The target was a bacterial guanine deaminase.

Target sequence: MRLVIEQARKNPKWPFGAVIVDTRNGDVLGSGVNTGADSPLLHGEVVAMNDYVRRHGNQGWADTTLYTTGEPCSMCMSAMAWANLRRVVWGSSIDEIRRTDIVQIDLPAHEVALSARSFYTPELLLGGVLADHTNRLFRQAQRLRQSLPEAPSAELS

Starting binder sequence: SKKELIKRLKKLAEEVKELQIKQGKDPDSPSNNLDILLKPVEENGSEETIKLAIKILEEVKEELQ

In silico complex, binder last:
């Protein structure tokens, strides 16, 4: 989780960071931060998954764990379901992120996984990890957006 | 040993819930409800993943103390 917080600092107004690691040895296999300025699809999780594919190919997802600062939205959770990325760990919940004036699809990651249960059986969907730290990141980001009233380019996770 | 690991995980989850309550957090909210959050690893977890979940909750517990 601490490495994902470091990724999130690269976009302090939209601190959605993600790291994909080898579950057994902890080696970092991919990383990303929200780059919504370039595309609305480029949430931190998707950026990290694209980095993983670029470095290792579209294989081996079942041996990895994805860590992220915020509970994955339904787009990112669906992407992980398609990849069979079976271990997902997050900090701040969708509700906590919404309290910082970030638009969120109000659909928990667990519900998305249940809807995909015919082909996706995750082993670990665990949130609240270092949530005091990630909640502070999102509150600090809220303050930055309020002090800089220009429209943000990366407003969605 | 998988049974023993799950038993240790559940005991650790109860300890974390108690600490969350002492800090004024609602352990039944979706963001803090460890019973919901741990269900996939209890049902589908490999021994390796159960060990990972234990390690993560030990770190969460330490942060709450």
């Amino acid at each position: 989780m601490r490495l994902v917080i470091e990724q999130a600092r690269k976009n302090p107004k939209w601190p959605f960071g993600a790291v994909i690691v080898d579950t057994r040895n902890g080696d970092v296999l991919g990383s990303g931060v929200n780059t919504g300025a370039d595309s609305p699809l480029l949430h931190g999780e998707v950026v990290a998954m694209n980095d993983y594919v670029r470095r290792h190919g579209n294989q081996g997802w079942a041996d990895t764990t994805l860590y992220t600062t915020g509970e994955p939205c339904s787009m990112c959770m669906s992407a992980m379901a398609w990849a069979n990325l079976r271990r997902v760990v997050w900090g701040s919940s969708i509700d906590e992120i919404r309290r910082t004036d970030i638009v969120q699809i109000d659909l928990p990651a667990h519900e998305v996984a249940l809807s995909a249960r015919s082909f996706y059986t995750p082993e670990l969907l665990l949130g609240g990890v270092l949530a005091d730290h990630t909640n502070r990141l999102f509150r600090q980001a809220q303050r930055l957006r309020q002090s800089l009233p220009e429209a943000p380019s990366a407003e969605l996770s | 040993s998988k049974k023993e690991l799950i038993k240790r995980l559940k005991k650790l989850a109860e300890e974390v819930k108690e600490l969350q309550i002492k800090q004024g957090k609602d352990p039944d909210s979706p963001s803090n409800n460890l019973d919901i959050l741990l269900k996939p690893v209890e049902e589908n977890g490999s021994e390796e993943t159960i060990k990972l979940a234990i390690k993560i909750l030990e770190e969460v517990k330490e942060e709450l103390q």

All structures and effects described here were computed rather than measured, so they are plausible but untested predictions.

The first design introduced L37E and L38M into the starting binder. Leu37 had rested against the target's Trp90, His110 and Leu126, while Leu38 only grazed Leu126. Predicted affinity increased. Glu37 kept only the His110 contact, and Met38 had no lasting partner. The binder shifted, bringing its Leu34 onto the target's Leu126 and loosening contacts elsewhere. This repositioning may have mattered more than either side chain. The design became the template, the best sequence so far and the basis for further substitutions.

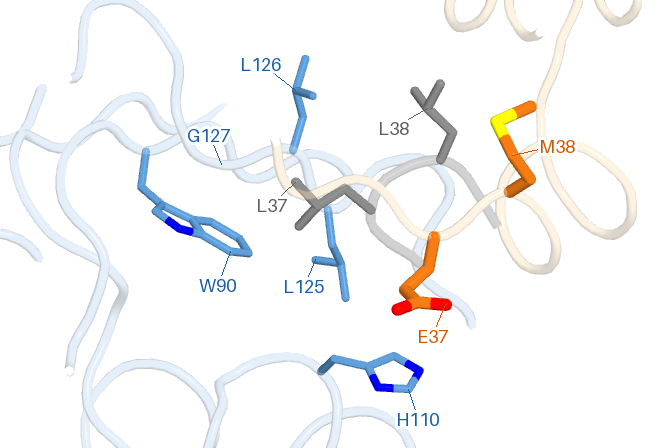
L37E and L38M near the target's Trp90, His110 and Leu126, with old side chains in gray, new ones in orange and target residues in blue. Each close-up shows one of several predicted models, with close polar atoms joined by dashes; the description keeps to bonds found in a majority of the models.

Next came D35Q and P40M. The binder's Asp35 had formed a backbone hydrogen bond with the target's Gly127 but sat near the like-charged Glu71, and Pro40 had scarcely reached Pro122 and Glu123. The predicted effect was positive, and both substitutions were kept. Gln35 preserved the backbone bond without the charge, while Met40 lay along the target from Pro122 to Leu125. Relieved repulsion and better coverage by a long, flexible, nonpolar side chain were both plausible explanations.

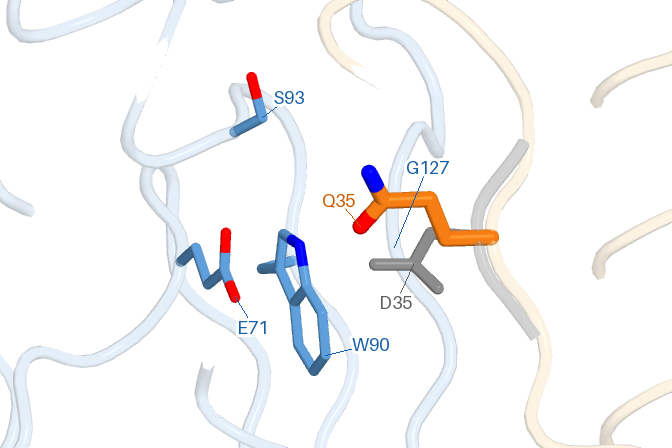
D35Q beside the target's Glu71 and Gly127.

L34Y and V60I altered binder residues that had leaned on the target's Leu126 and Val129, respectively. Predicted affinity decreased, so the template stayed as it was. Ile60 still met Val129, but Tyr34 only skimmed Leu126 through Gly128, and the neighboring binder residue Gln35 fitted less closely against Gly127. The aromatic ring may have been too bulky for this loop, although it was not tested alone.

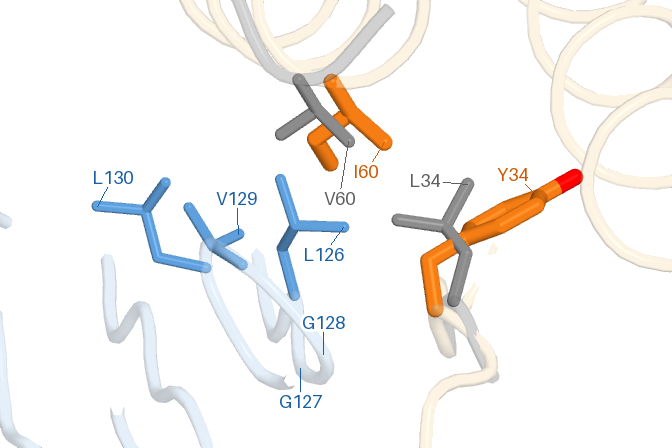
L34Y and V60I along the target's Leu126 to Leu130.

Another design paired N44G with G45T. The binder's Asn44 had hydrogen-bonded to the backbone of the target's Pro122 and touched Glu123, which Gly45 merely brushed. The predicted effect was strongly negative, and the pair was dropped. Thr45 gained a hydrogen bond to the Glu123 backbone, but Gly44 could not replace the asparagine's bond. The binder moved, and its Gln35 came away from the target's Gly127. Either the lost anchor or the added bulk at position 45 could have unsettled the fit.

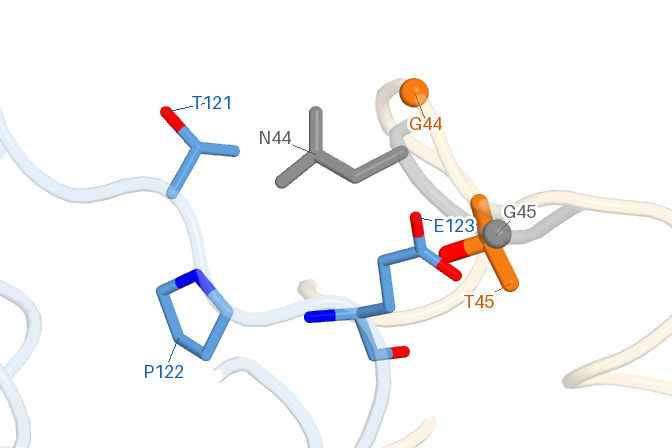
N44G and G45T by the target's Thr121, Pro122 and Glu123.

Q23Y, K25I, N33V and V60I were tried together. In the binder, Gln23 had no regular partner, Lys25 formed a salt bridge with the target's Asp132, Asn33 lightly touched Gly127 and Gly128, and Val60 met Val129. Predicted affinity was essentially unchanged, and the template was retained. The first three new side chains made no persistent contact, while Ile60 stayed on Val129. The salt bridge therefore seemed dispensable. Isoleucine also appeared acceptable at position 60, which pointed to Tyr34 as the likelier cause of the earlier decrease.

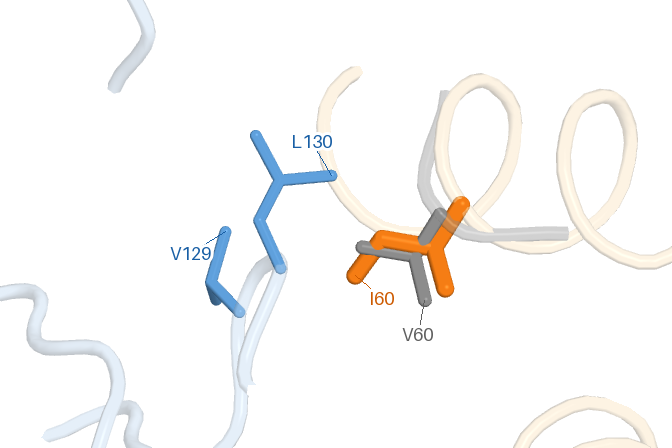
V60I next to the target's Val129 and Leu130.

The following design combined S31A, N32F, N33P and S46V. The binder's Ser31, Asn32 and Ser46 had hydrogen-bonded to the target's Arg99, Asn135 and Glu123, respectively, and Asn33 had lain at the edge of Gly127 and Gly128. The predicted effect was neutral, and none was adopted. Those hydrogen bonds disappeared, with Phe32 finding no partner and Val46 hardly reaching Glu123. However, Ala31 settled against the target's Asp95, and Pro33 made a backbone bond with Gly128. Gains may have offset losses, particularly since exposed hydrogen bonds compete with water and often contribute little.

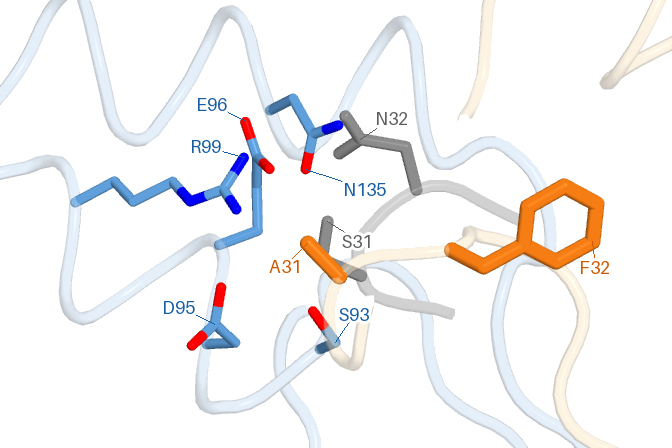
S31A and N32F near the target's Asp95, Arg99 and Asn135.

E37D, G45A, I56N and E63D followed. The binder's Glu37 had contacted the target's His110 and Leu125, and Gly45 had been just within reach of Glu123. Ile56 had sat against Leu126 and Val129, while Glu63 paired with Arg2 and touched Leu130. Predicted affinity increased, making this the new template.

Asp37 largely withdrew from the target, whereas Ala45 made closer contact with Glu123. Asn56 hydrogen-bonded to the target's Tyr67 while still touching Leu126. Asp63 kept its predecessor's contacts and added a hydrogen bond to His133, despite lying near the like-charged Asp132. The binder's unchanged Glu59 also engaged Arg2 and Leu130. Better polar pairing along the binder's third helix probably helped, but no single substitution could be credited.

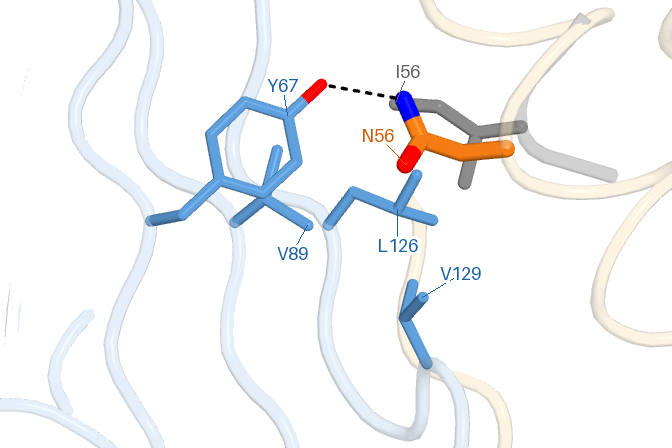
I56N among the target's Tyr67, Val89, Leu126 and Val129.

T49E and E59D both lay in that helix. The binder's Thr49 had nestled among the target's Arg87, Glu123 and Leu124, hydrogen-bonding to Glu123, and Glu59 had formed a salt bridge with Arg2. Predicted affinity fell sharply, and both were discarded. The binder docked differently, with Glu49 bonding to the target's Tyr67 and Asp59 only grazing Asp132. A longer, negative side chain may have been unwelcome beside Glu123, and the shorter aspartate may have been unable to reach Arg2.

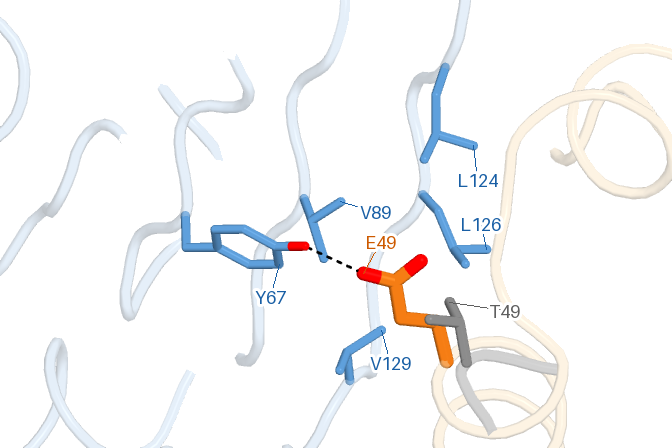
T49E near the target's Tyr67 and Leu124, with the template overlaid on this design's pose.

I36K was made alone, at a binder position that had covered the target's Leu124 and Leu126. The predicted effect was strongly negative, leaving the template in place. Lys36 instead reached the target's His110 and formed a salt bridge with Glu111, while the binder's Gln35 lost its backbone bond to Gly127. Burying a charge against leucines is costly, so the lysine probably sought polar partners and pulled the loop out of position.

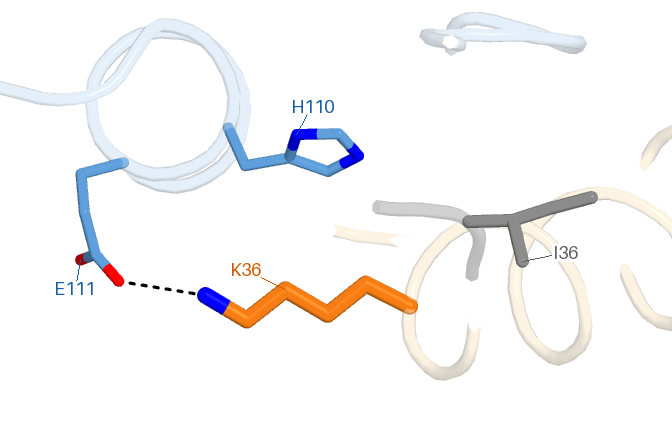
I36K with the target's His110 and Glu111, the template being overlaid on this design's pose.

V60K replaced the binder valine that had rested on the target's Val129. A large decrease in predicted affinity ruled it out. Lys60 paired with the target's Glu96, but the Val129 contact vanished, as did the salt bridge from the binder's Asp63 to Arg2. Since valine and isoleucine both suited this spot, nonpolar contact was apparently worth more than the new charge pair.

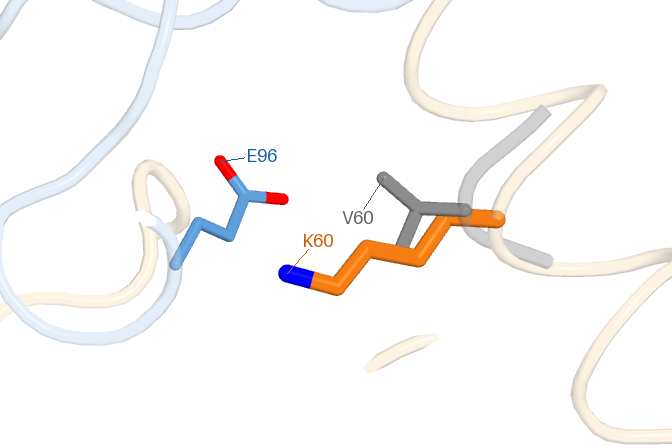
V60K and the target's Glu96, with the template overlaid on this design's pose.

T49S removed a methyl group from the binder threonine lying among the target's Arg87, Glu123 and Leu124. Predicted affinity held roughly steady, and the template kept threonine. Ser49 hydrogen-bonded to Arg87 and Glu123, while the binder's Leu52 took over contact with Arg87 and Leu124. A small hydroxyl-bearing side chain seemed sufficient here.

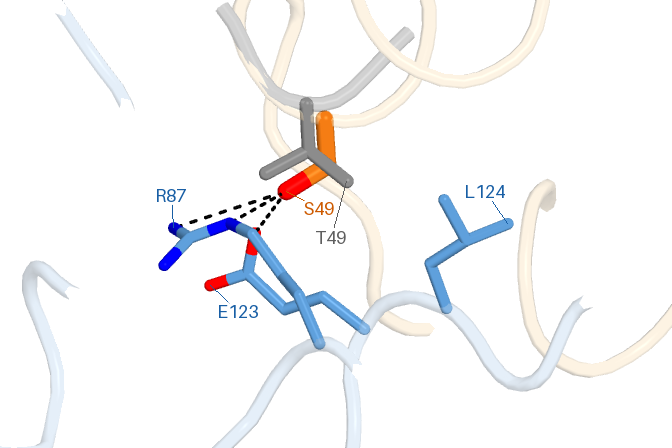
T49S beside the target's Arg87, Glu123 and Leu124.

N56M changed the binder asparagine that had hydrogen-bonded to the target's Tyr67 and touched Leu126. The predicted effect was negative, so asparagine stayed. Met56 retained Leu126 but lost Tyr67, and the binder's Glu59 let go of Arg2 and Leu130. Neither methionine nor the original isoleucine could offer Tyr67 a comparable hydrogen bond, suggesting that a short polar side chain suited this partly hydrophobic site better.

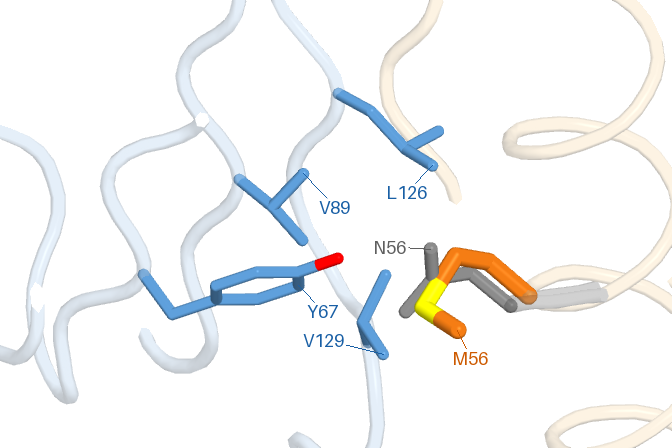
N56M among the target's Tyr67, Val89, Leu126 and Val129.

Q35D restored the starting residue where the binder's glutamine had lain against the target's Gly127 and bonded to its backbone. Predicted affinity hardly moved, and glutamine was retained. Asp35 kept the backbone bond and again approached the target's Glu71, but it also hydrogen-bonded to His110, perhaps offsetting the repulsion. In hindsight, P40M was the likelier source of the gain it had shared with D35Q, although the template had changed since then.

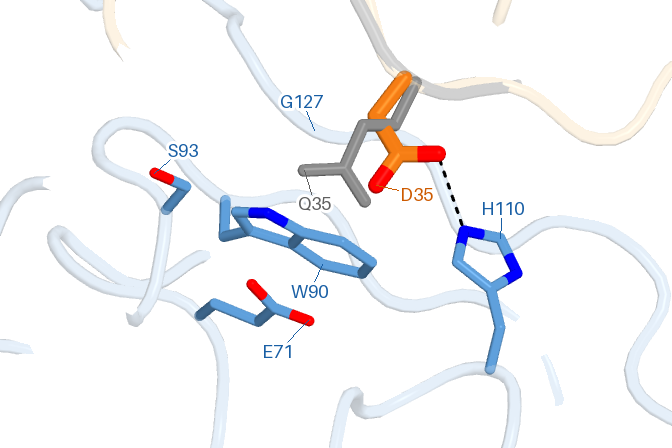
Q35D near the target's Glu71, His110 and Gly127.

Q35A was then combined with A45I. The binder's Gln35 had held the target's Gly127, and Ala45 had sat against Glu123. The predicted effect was strongly negative, and neither was carried forward. No reliable binding arrangement emerged, so contacts could not explain the result. Both designs with a branched residue at position 45 had fared badly, hinting at limited room, but each also carried another substitution.

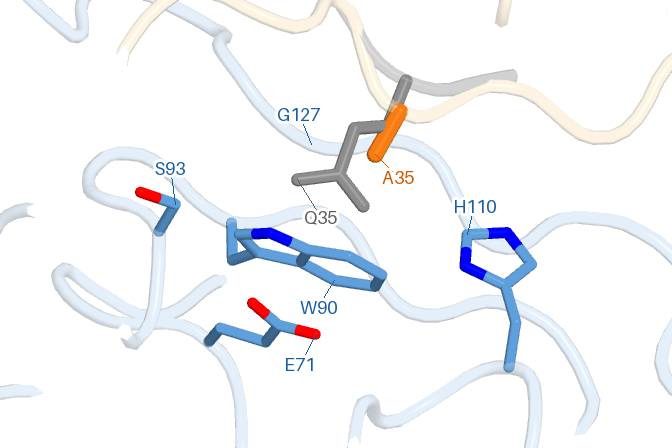
Q35A near the target's Glu71, Trp90 and Gly127.

P30H replaced a binder loop proline that had touched the target's Arg99. There was no appreciable change in predicted affinity, and proline remained. His30 made only glancing contact with the target's Ser93 and Asp95, suggesting that this position contributed little.

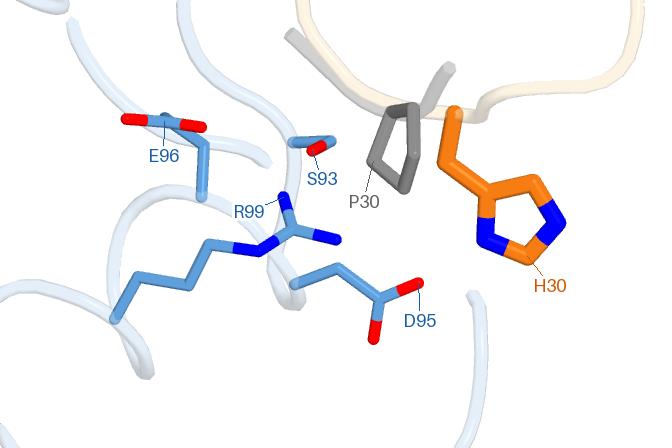
P30H near the target's Ser93, Asp95 and Arg99.

L34I moved the branch point of the binder side chain that had leaned on the target's Leu126. Predicted affinity increased, and the substitution was adopted. Ile34 lay against the target's Gly128, while the binder's Asn56 traded contact with Leu126 for Val129. The compact side chain may have fitted the target's loop more snugly than leucine or tyrosine, though these small changes in contact did not fully explain the gain.

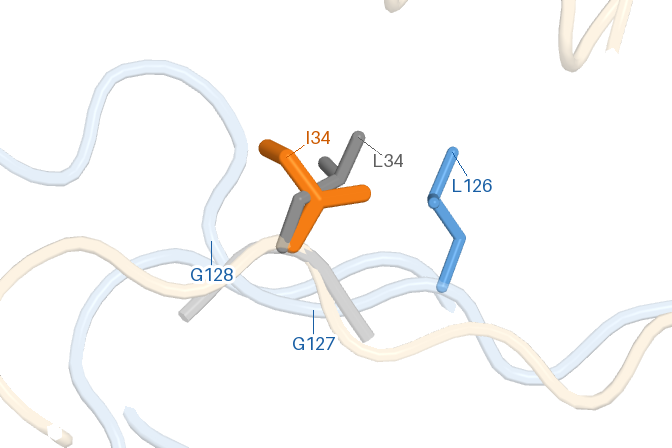
L34I beside the target's Leu126, Gly127 and Gly128.

That design was the best overall, with a confidently modelled interface and far higher predicted affinity than the starting binder. It carried L34I, D35Q, L37D, L38M, P40M, G45A, I56N and E63D.

Final binder sequence: SKKELIKRLKKLAEEVKELQIKQGKDPDSPSNNIQIDMKMVEENASEETIKLAIKNLEEVKEDLQ

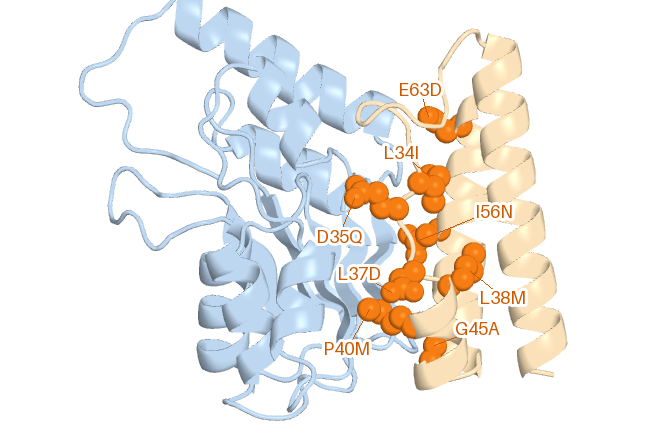
The final complex, with the target in pale blue, the binder in pale orange and side chains that differ from the start as orange spheres.

The predictions favored a binder that followed the target from Pro122 to Leu130 with nonpolar side chains: isoleucine at binder position 34 against Gly128, isoleucine at 36 over Leu124 and Leu126, methionine at 40 along Pro122 to Leu125, and valine or isoleucine at 60 on Val129. Polar contacts framed this patch. The binder's backbone at 35 bonded to the target's Gly127, asparagine at 44 to Pro122, threonine or serine at 49 to Arg87 and Glu123, and asparagine at 56 to Tyr67. Acidic residues at 59 and 63 paired with Arg2, while binder positions 23, 25 and 30 to 33 appeared forgiving.

The clearest things to avoid were lysine at binder positions 36 or 60, even when it found a salt bridge, and methionine at 56. On the weaker evidence of combined substitutions, the predictions also disfavored an aromatic ring at 34, glycine at 44, branched residues at 45, glutamate at 49 and a shortened acid at 59.